A nanobody against a BolA family transcriptional regulator

The surface this nanobody covered on its target, a BolA family transcriptional regulator, ran from a helical face bearing a tyrosine and a methionine, through a loop, and onto the neighboring strands. All the structures and outcomes here were computed, and none was measured.

The target sequence: MSMRERIQTALGALEPQHLEVLDESHMHSRGLETHFKAVVVSPLFAGLNAVKRHQKVYATLGELMGQFHALALHTYTPEEWAEQGAAPDSPTCRGGSKHDH

The starting nanobody: EVQLVESGGGLVQPGRSLTLSCAASGFTISGHATGWYRQAPGKQRELVAAIIEGVTHYADSVKGRFTISRDNAKNSIYLQMNSLRPEDTALYYCALEKEERWAIGPEDYDYWGQGTQVTVSS

Backbone model:
């Protein structure tokens, strides 16, 4: 099982409505399976600011955190994720329904 | 300007303890990966411990003996080193990842201190 698949499987515990795990290792190091990005859309993030959402992700990954070099996170509630798709003419970074926190 | 200043190194006998401190200035460390690396003469720099938001990772060689901690109010990182061995002799560096992400690879840390020497010898 690849590291990407192991991360993706572990993050299933957050009951995500949308989950993407990307292996970005080719951009950062000569090693394989070292750098990842995750987009996690979960109802379990409701009421949590970004720091608390990231803490929940880190806790869920547990010991996997020591088996790769870096993880970048993009976390959303389902409501936040739906708002990103509600503005078809807006650029993703502007029309992504960015809210404080 | 971001600065990391290590302190607490010294010469100690095997089996003794030391506490290393790292004071960060010009940057708020909360939310960022921070850690301790070490480099012995003739060896490559290696991870000792890393911490982000209460989550820690340790090299196998120091598990159970060393504890990393962080005090966000003092903008400082600590390494408690117990049961020191001659192979722990090295220059110890504090490091900080400038992006709010988990990192334990040395290539991902942006800011480094000048290091504090730990020598374990009878």

Numbering is sequential along each chain and follows no antibody scheme. At the start, the binder's CDR2 loop lay on the helical face, with I52 against target Y58, E53 against target V51 and Q55, V55 against target Y58 and M65, and H57 against target G66. In CDR3, W102 and I104 made backbone hydrogen bonds with target L71 and H69, respectively, while E107 hydrogen-bonded to target H69 and D108 to target H35. Each mutant was made from, and compared with, the best design so far, which we will call the reference.

Let's begin with W102V. Its predicted outcome for engagement of the target was a large loss. The tryptophan had rested against target M65 and F68 and hydrogen-bonded to the M65 backbone. Valine has neither that reach nor a side-chain donor, which may explain why the mutant could not be placed reliably on the target.

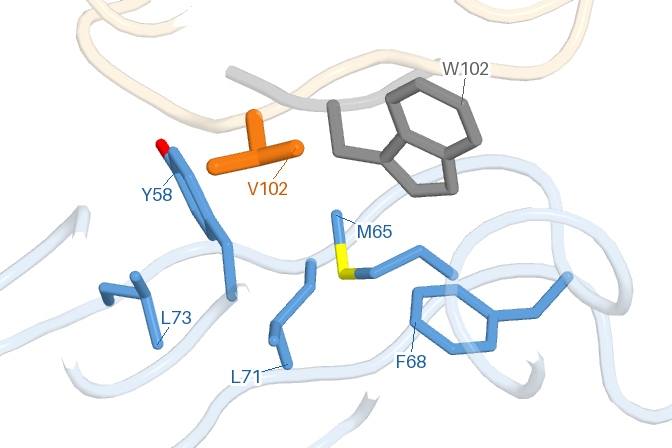
W102V is shown near target M65, F68 and L71, with the old side chain gray, the new one orange and target residues blue. Dashes in these pictures mark polar contacts in a single prediction; some don't hold up in repeat predictions, and the text doesn't count them.

Next to the reference, the mutant carrying I52Y and G105R was predicted to bind worse. Binder I52 had leaned on target Y58, while G105 had only grazed target H69. No dependable model of the new complex emerged, so the contacts could not tell us which replacement was responsible.

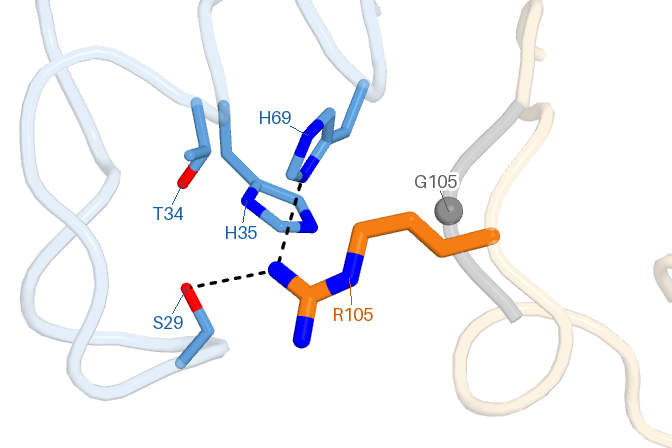
G105R is shown near target H35 and H69.

When the binder underwent W102M and D108W, its complex was expected to form less readily. Methionine lacks the ring nitrogen that could bond to the target M65 backbone, and a bulky ring replaced the small acid at target H35. Either could have mattered, but the mutant's placement was uncertain.

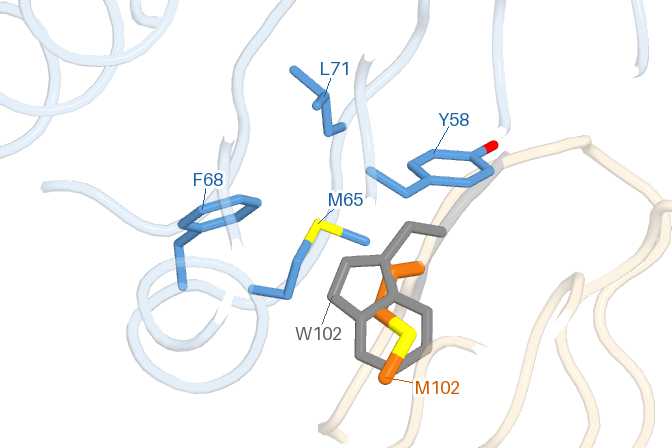
W102M, laid onto the earlier design's pose, is shown near target M65, F68 and L71.

For R101K with D108Y, the computed outcome was a loss of engagement. Binder R101 had only brushed target Y58, A70, L71 and A72, whereas D108 had a hydrogen bond to target H35. That made the aspartate the likelier cause, although this pair neither isolated it nor gave a trustworthy structure.

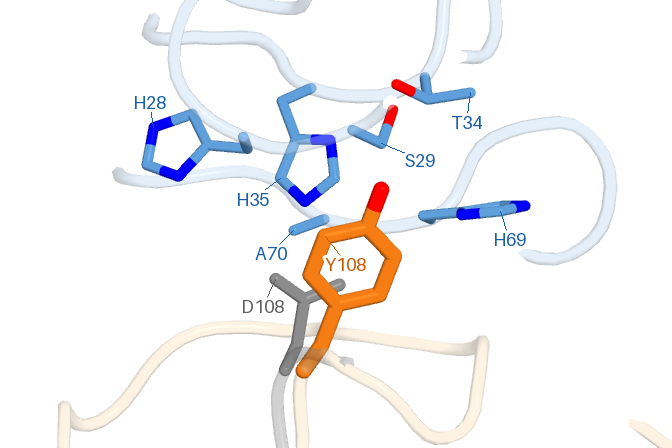
D108Y, laid onto the earlier design's pose, is shown near target H35 and H69.

Compared with the reference, the W102I mutant was predicted to bind worse, and its position on the target was unresolved. Isoleucine is hydrophobic, so greasiness alone was apparently insufficient beside target M65 and F68. The tryptophan's broad ring, its hydrogen bond, or both probably mattered.

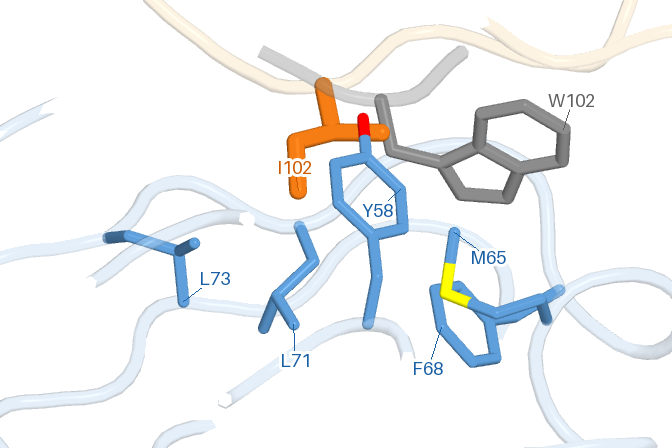
W102I is shown near target M65, F68 and L71.

With E53K and G105S, the complex was expected to form far less readily, and the starting design remained the reference. Binder E53 had touched target V51 and hydrogen-bonded to Q55, while G105 had hardly reached target H69. Charge reversal may have upset the polar contact, but there was no reliable structure to separate that from the serine's effect.

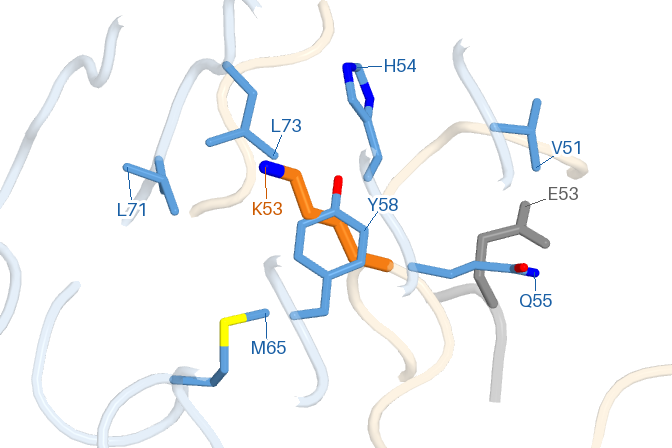
E53K, laid onto the earlier design's pose, is shown near target V51, H54 and Q55.

The predicted outcome of V55W with G105R was an improvement in engagement, and this mutant became the reference. Binder W55 kept the contacts with target Y58 and M65 and extended to G62, where the absence of a side chain plausibly left room for a ring. Binder R105 lay against target H69 and hydrogen-bonded to it. Either replacement could have helped. Since G105R had also accompanied I52Y, suspicion for that earlier loss shifted toward the tyrosine.

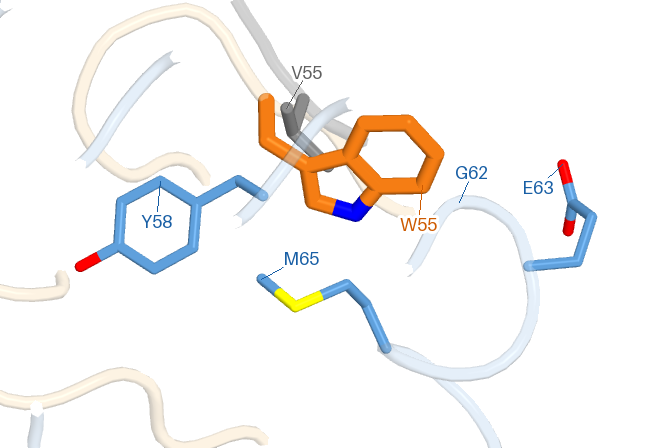
V55W is shown near target Y58, G62 and M65.

Next to this reference, the I52R mutant was predicted to bind better, and it was carried forward. Arginine exchanged a nonpolar contact with target Y58 for a hydrogen bond. Its neighbor, binder E53, also settled against target H54 and gained hydrogen bonds to H54 and Y58. The benefit may therefore have come from a small polar network on the helix.

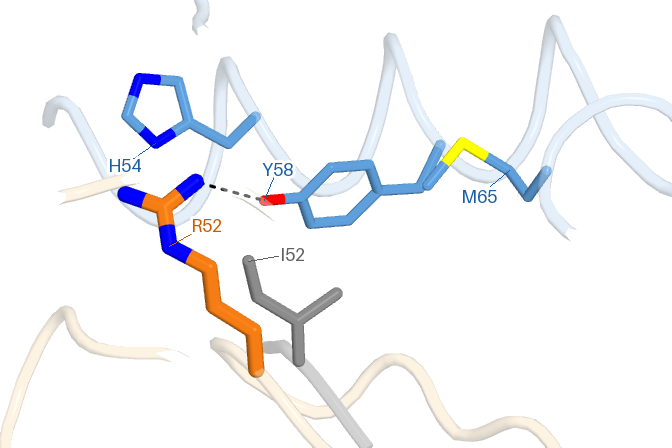
I52R is shown near target H54, Y58 and M65.

When the binder took on R105K and D108P, the complex was expected to form far less readily. The old side chains had hydrogen-bonded to target H69 and H35, respectively. Lysine keeps the charge but lacks arginine's flat end, and proline removes the acid while constraining the backbone. Both explanations stayed tentative, as no convincing arrangement was found.

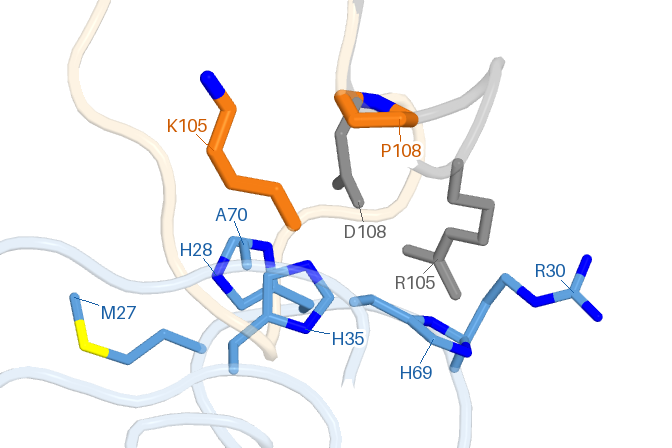
D108P and R105K, laid onto the earlier design's pose, are shown near target H35 and H69.

For E53S alone, the modelled outcome was a loss of engagement. The backbone hydrogen bond to target Q55 survived, but this position lost its contacts with target V51, H54 and Y58. Serine was presumably too short. A new bond from binder R52 to target H54, and contact between binder W102 and target Y58, did not make up the difference.

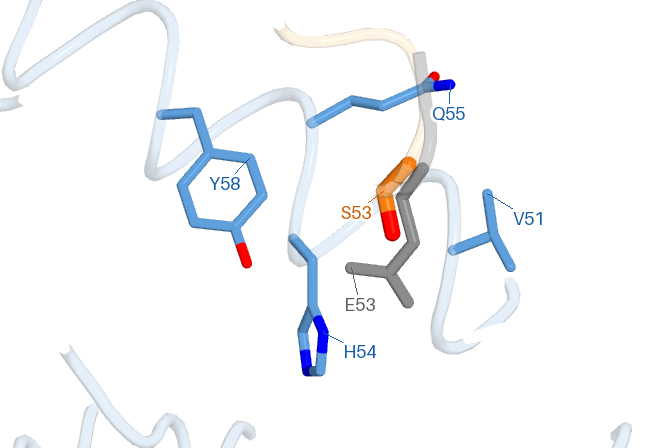
E53S is shown near target V51, H54, Q55 and Y58.

Set beside the reference, the W55F mutant was predicted to bind better, and it took over that role. The tryptophan had by then been touching target Y58, A59, G62 and M65, and phenylalanine kept only Y58 and M65. The contacts alone did not explain the gain, though the smaller ring perhaps fitted more comfortably.

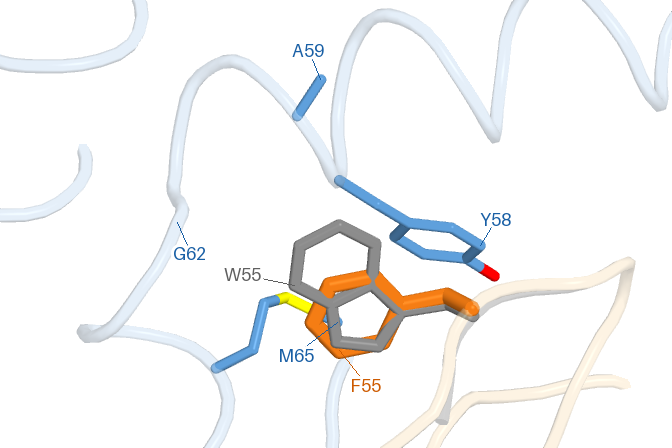
W55F is shown near target Y58, A59, G62 and M65.

With F55Y and R105G, the complex was expected to form about as readily, and the reference stood. Tyrosine held the same contacts with target Y58 and M65, while glycine gave up the hydrogen bond to target H69. Binder I104 gained contact with target F68, and binder H57 left target G66. The arginine thus seemed dispensable in this setting, although opposing effects could have cancelled.

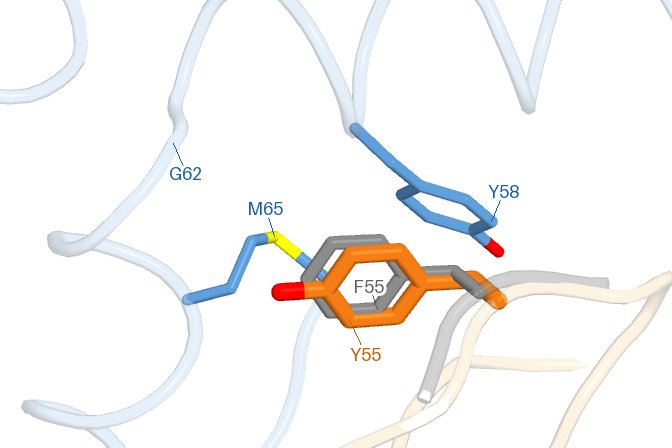
F55Y is shown near target Y58, G62 and M65.

The predicted outcome of A103S for engagement was essentially no change, and it was not kept. Serine sat more firmly against target A70 than alanine had, and binder R105 reached target H35. However, binder H57 and R101 lost contact with target G66 and A70, respectively, and binder W102 lost its bond to the target M65 backbone. These shifts may have balanced out.

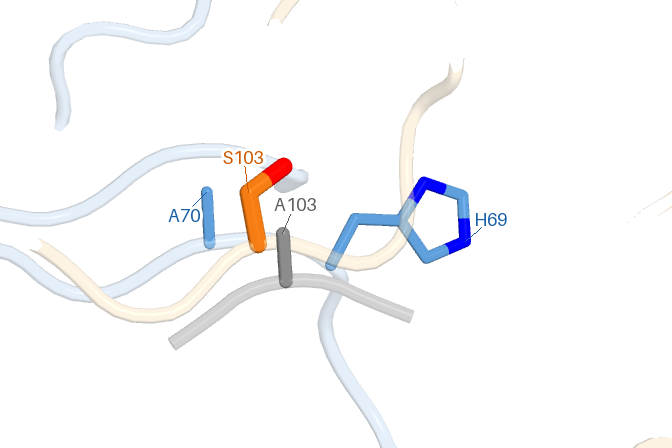
A103S is shown near target H69 and A70.

Against the reference, the D108R mutant was predicted to bind far worse, with no credible placement on the target. Here position 108 was changed alone. A short acid that hydrogen-bonded to target H35 became a long, positive side chain, so the site probably favored a compact hydrogen-bond acceptor. That also fitted the earlier losses involving this position.

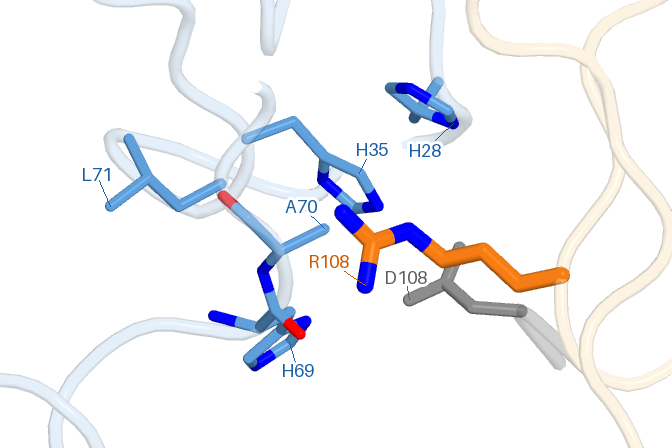
D108R, laid onto the earlier design's pose, is shown near target H28, H35 and H69.

When the binder underwent E53L and D108E, its complex was expected to form about as readily, and neither replacement was retained. Binder E108 preserved the hydrogen bond to target H35. Binder L53 lost the side-chain hydrogen bonds but lay against target V51, H54 and Y58, while binder R52 bonded to H54 and binder W102 reached Y58. Set against the serine result, this suggested that covering the helix could stand in for polar bonding at position 53.

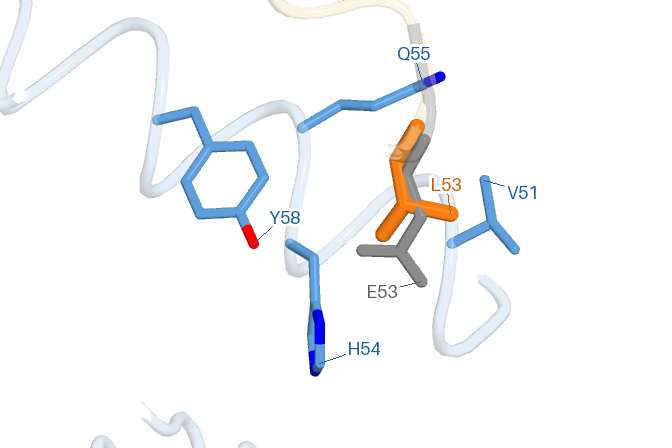
E53L is shown near target V51, H54, Q55 and Y58.

For F55E, the computed outcome was a large loss of engagement. Phenylalanine had nestled against target Y58 and M65, a patch that had also accommodated valine, tryptophan and tyrosine. The mutant gave no reliable structure, but burying a charge against those side chains would probably be costly.

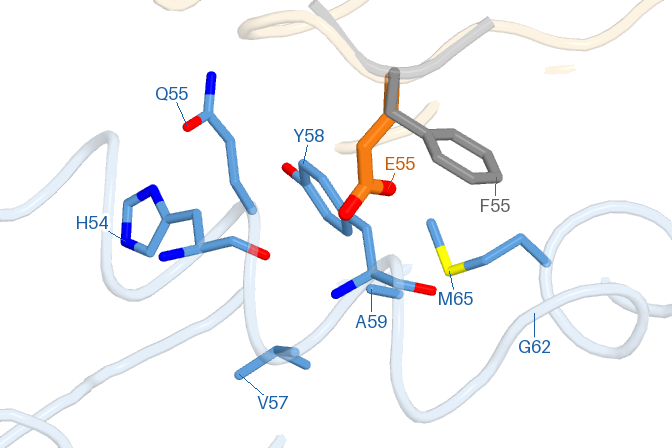
F55E, laid onto the earlier design's pose, is shown near target Y58, G62 and M65.

Next to the reference, the mutant with E107Y and D108L was predicted to bind far worse and could not be positioned with confidence. Binder E107 no longer had a consistent target contact, whereas D108 still bonded to target H35. Losing the acid at 108 was the simpler explanation, although the tyrosine may have contributed.

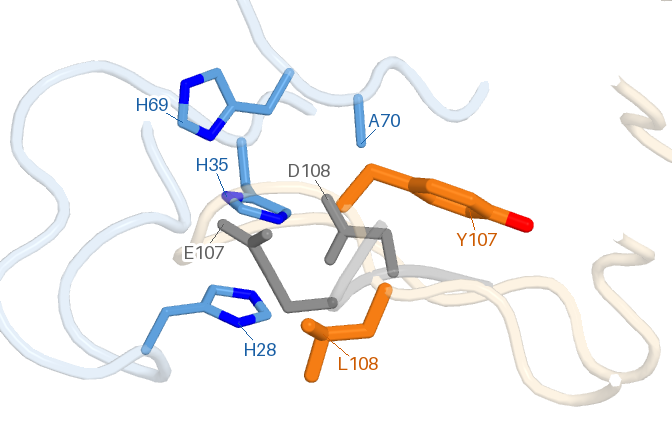
E107Y and D108L, laid onto the earlier design's pose, are shown near target H35 and H69.

The best design overall, then, carried I52R, V55F and G105R. It was predicted to bind far better than the starting nanobody, and its interface was modelled with confidence.

Its sequence was: EVQLVESGGGLVQPGRSLTLSCAASGFTISGHATGWYRQAPGKQRELVAAIREGFTHYADSVKGRFTISRDNAKNSIYLQMNSLRPEDTALYYCALEKEERWAIRPEDYDYWGQGTQVTVSS

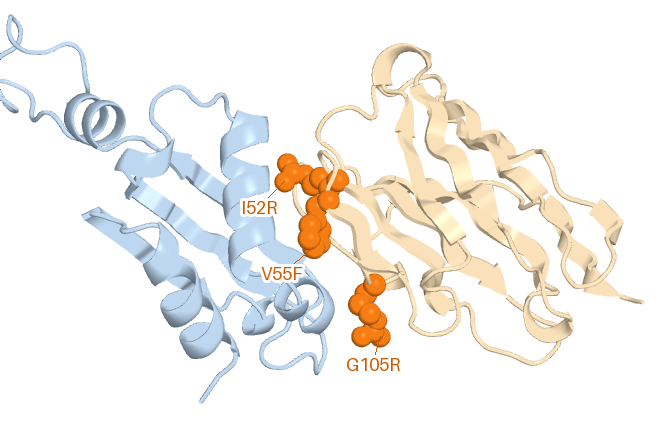
The whole final complex is shown with the target pale blue, the binder pale orange and the side chains that differ from the start as orange spheres.

So what did this target want from a binder? On the helical face, the predictions favored an uncharged ring at binder position 55 against target Y58 and M65, with phenylalanine preferred to tryptophan. They favored arginine at 52, hydrogen-bonding to target Y58, and a side chain at 53 that covered target V51 and H54. Glutamate did that, as did leucine in a paired replacement.

Along the target's loop and strands, they favored tryptophan at binder position 102 beside target M65, with the backbones of 102 and 104 bonded to target L71 and H69, and an acid at 108 facing target H35. Arginine at 105 suited target H69, though its separate benefit was never established. The clearest things to avoid, by these predictions, were a smaller aliphatic residue at 102, serine at 53, a negative charge at 55 and a positive charge at 108, where every mutant that gave up the acid fared worse.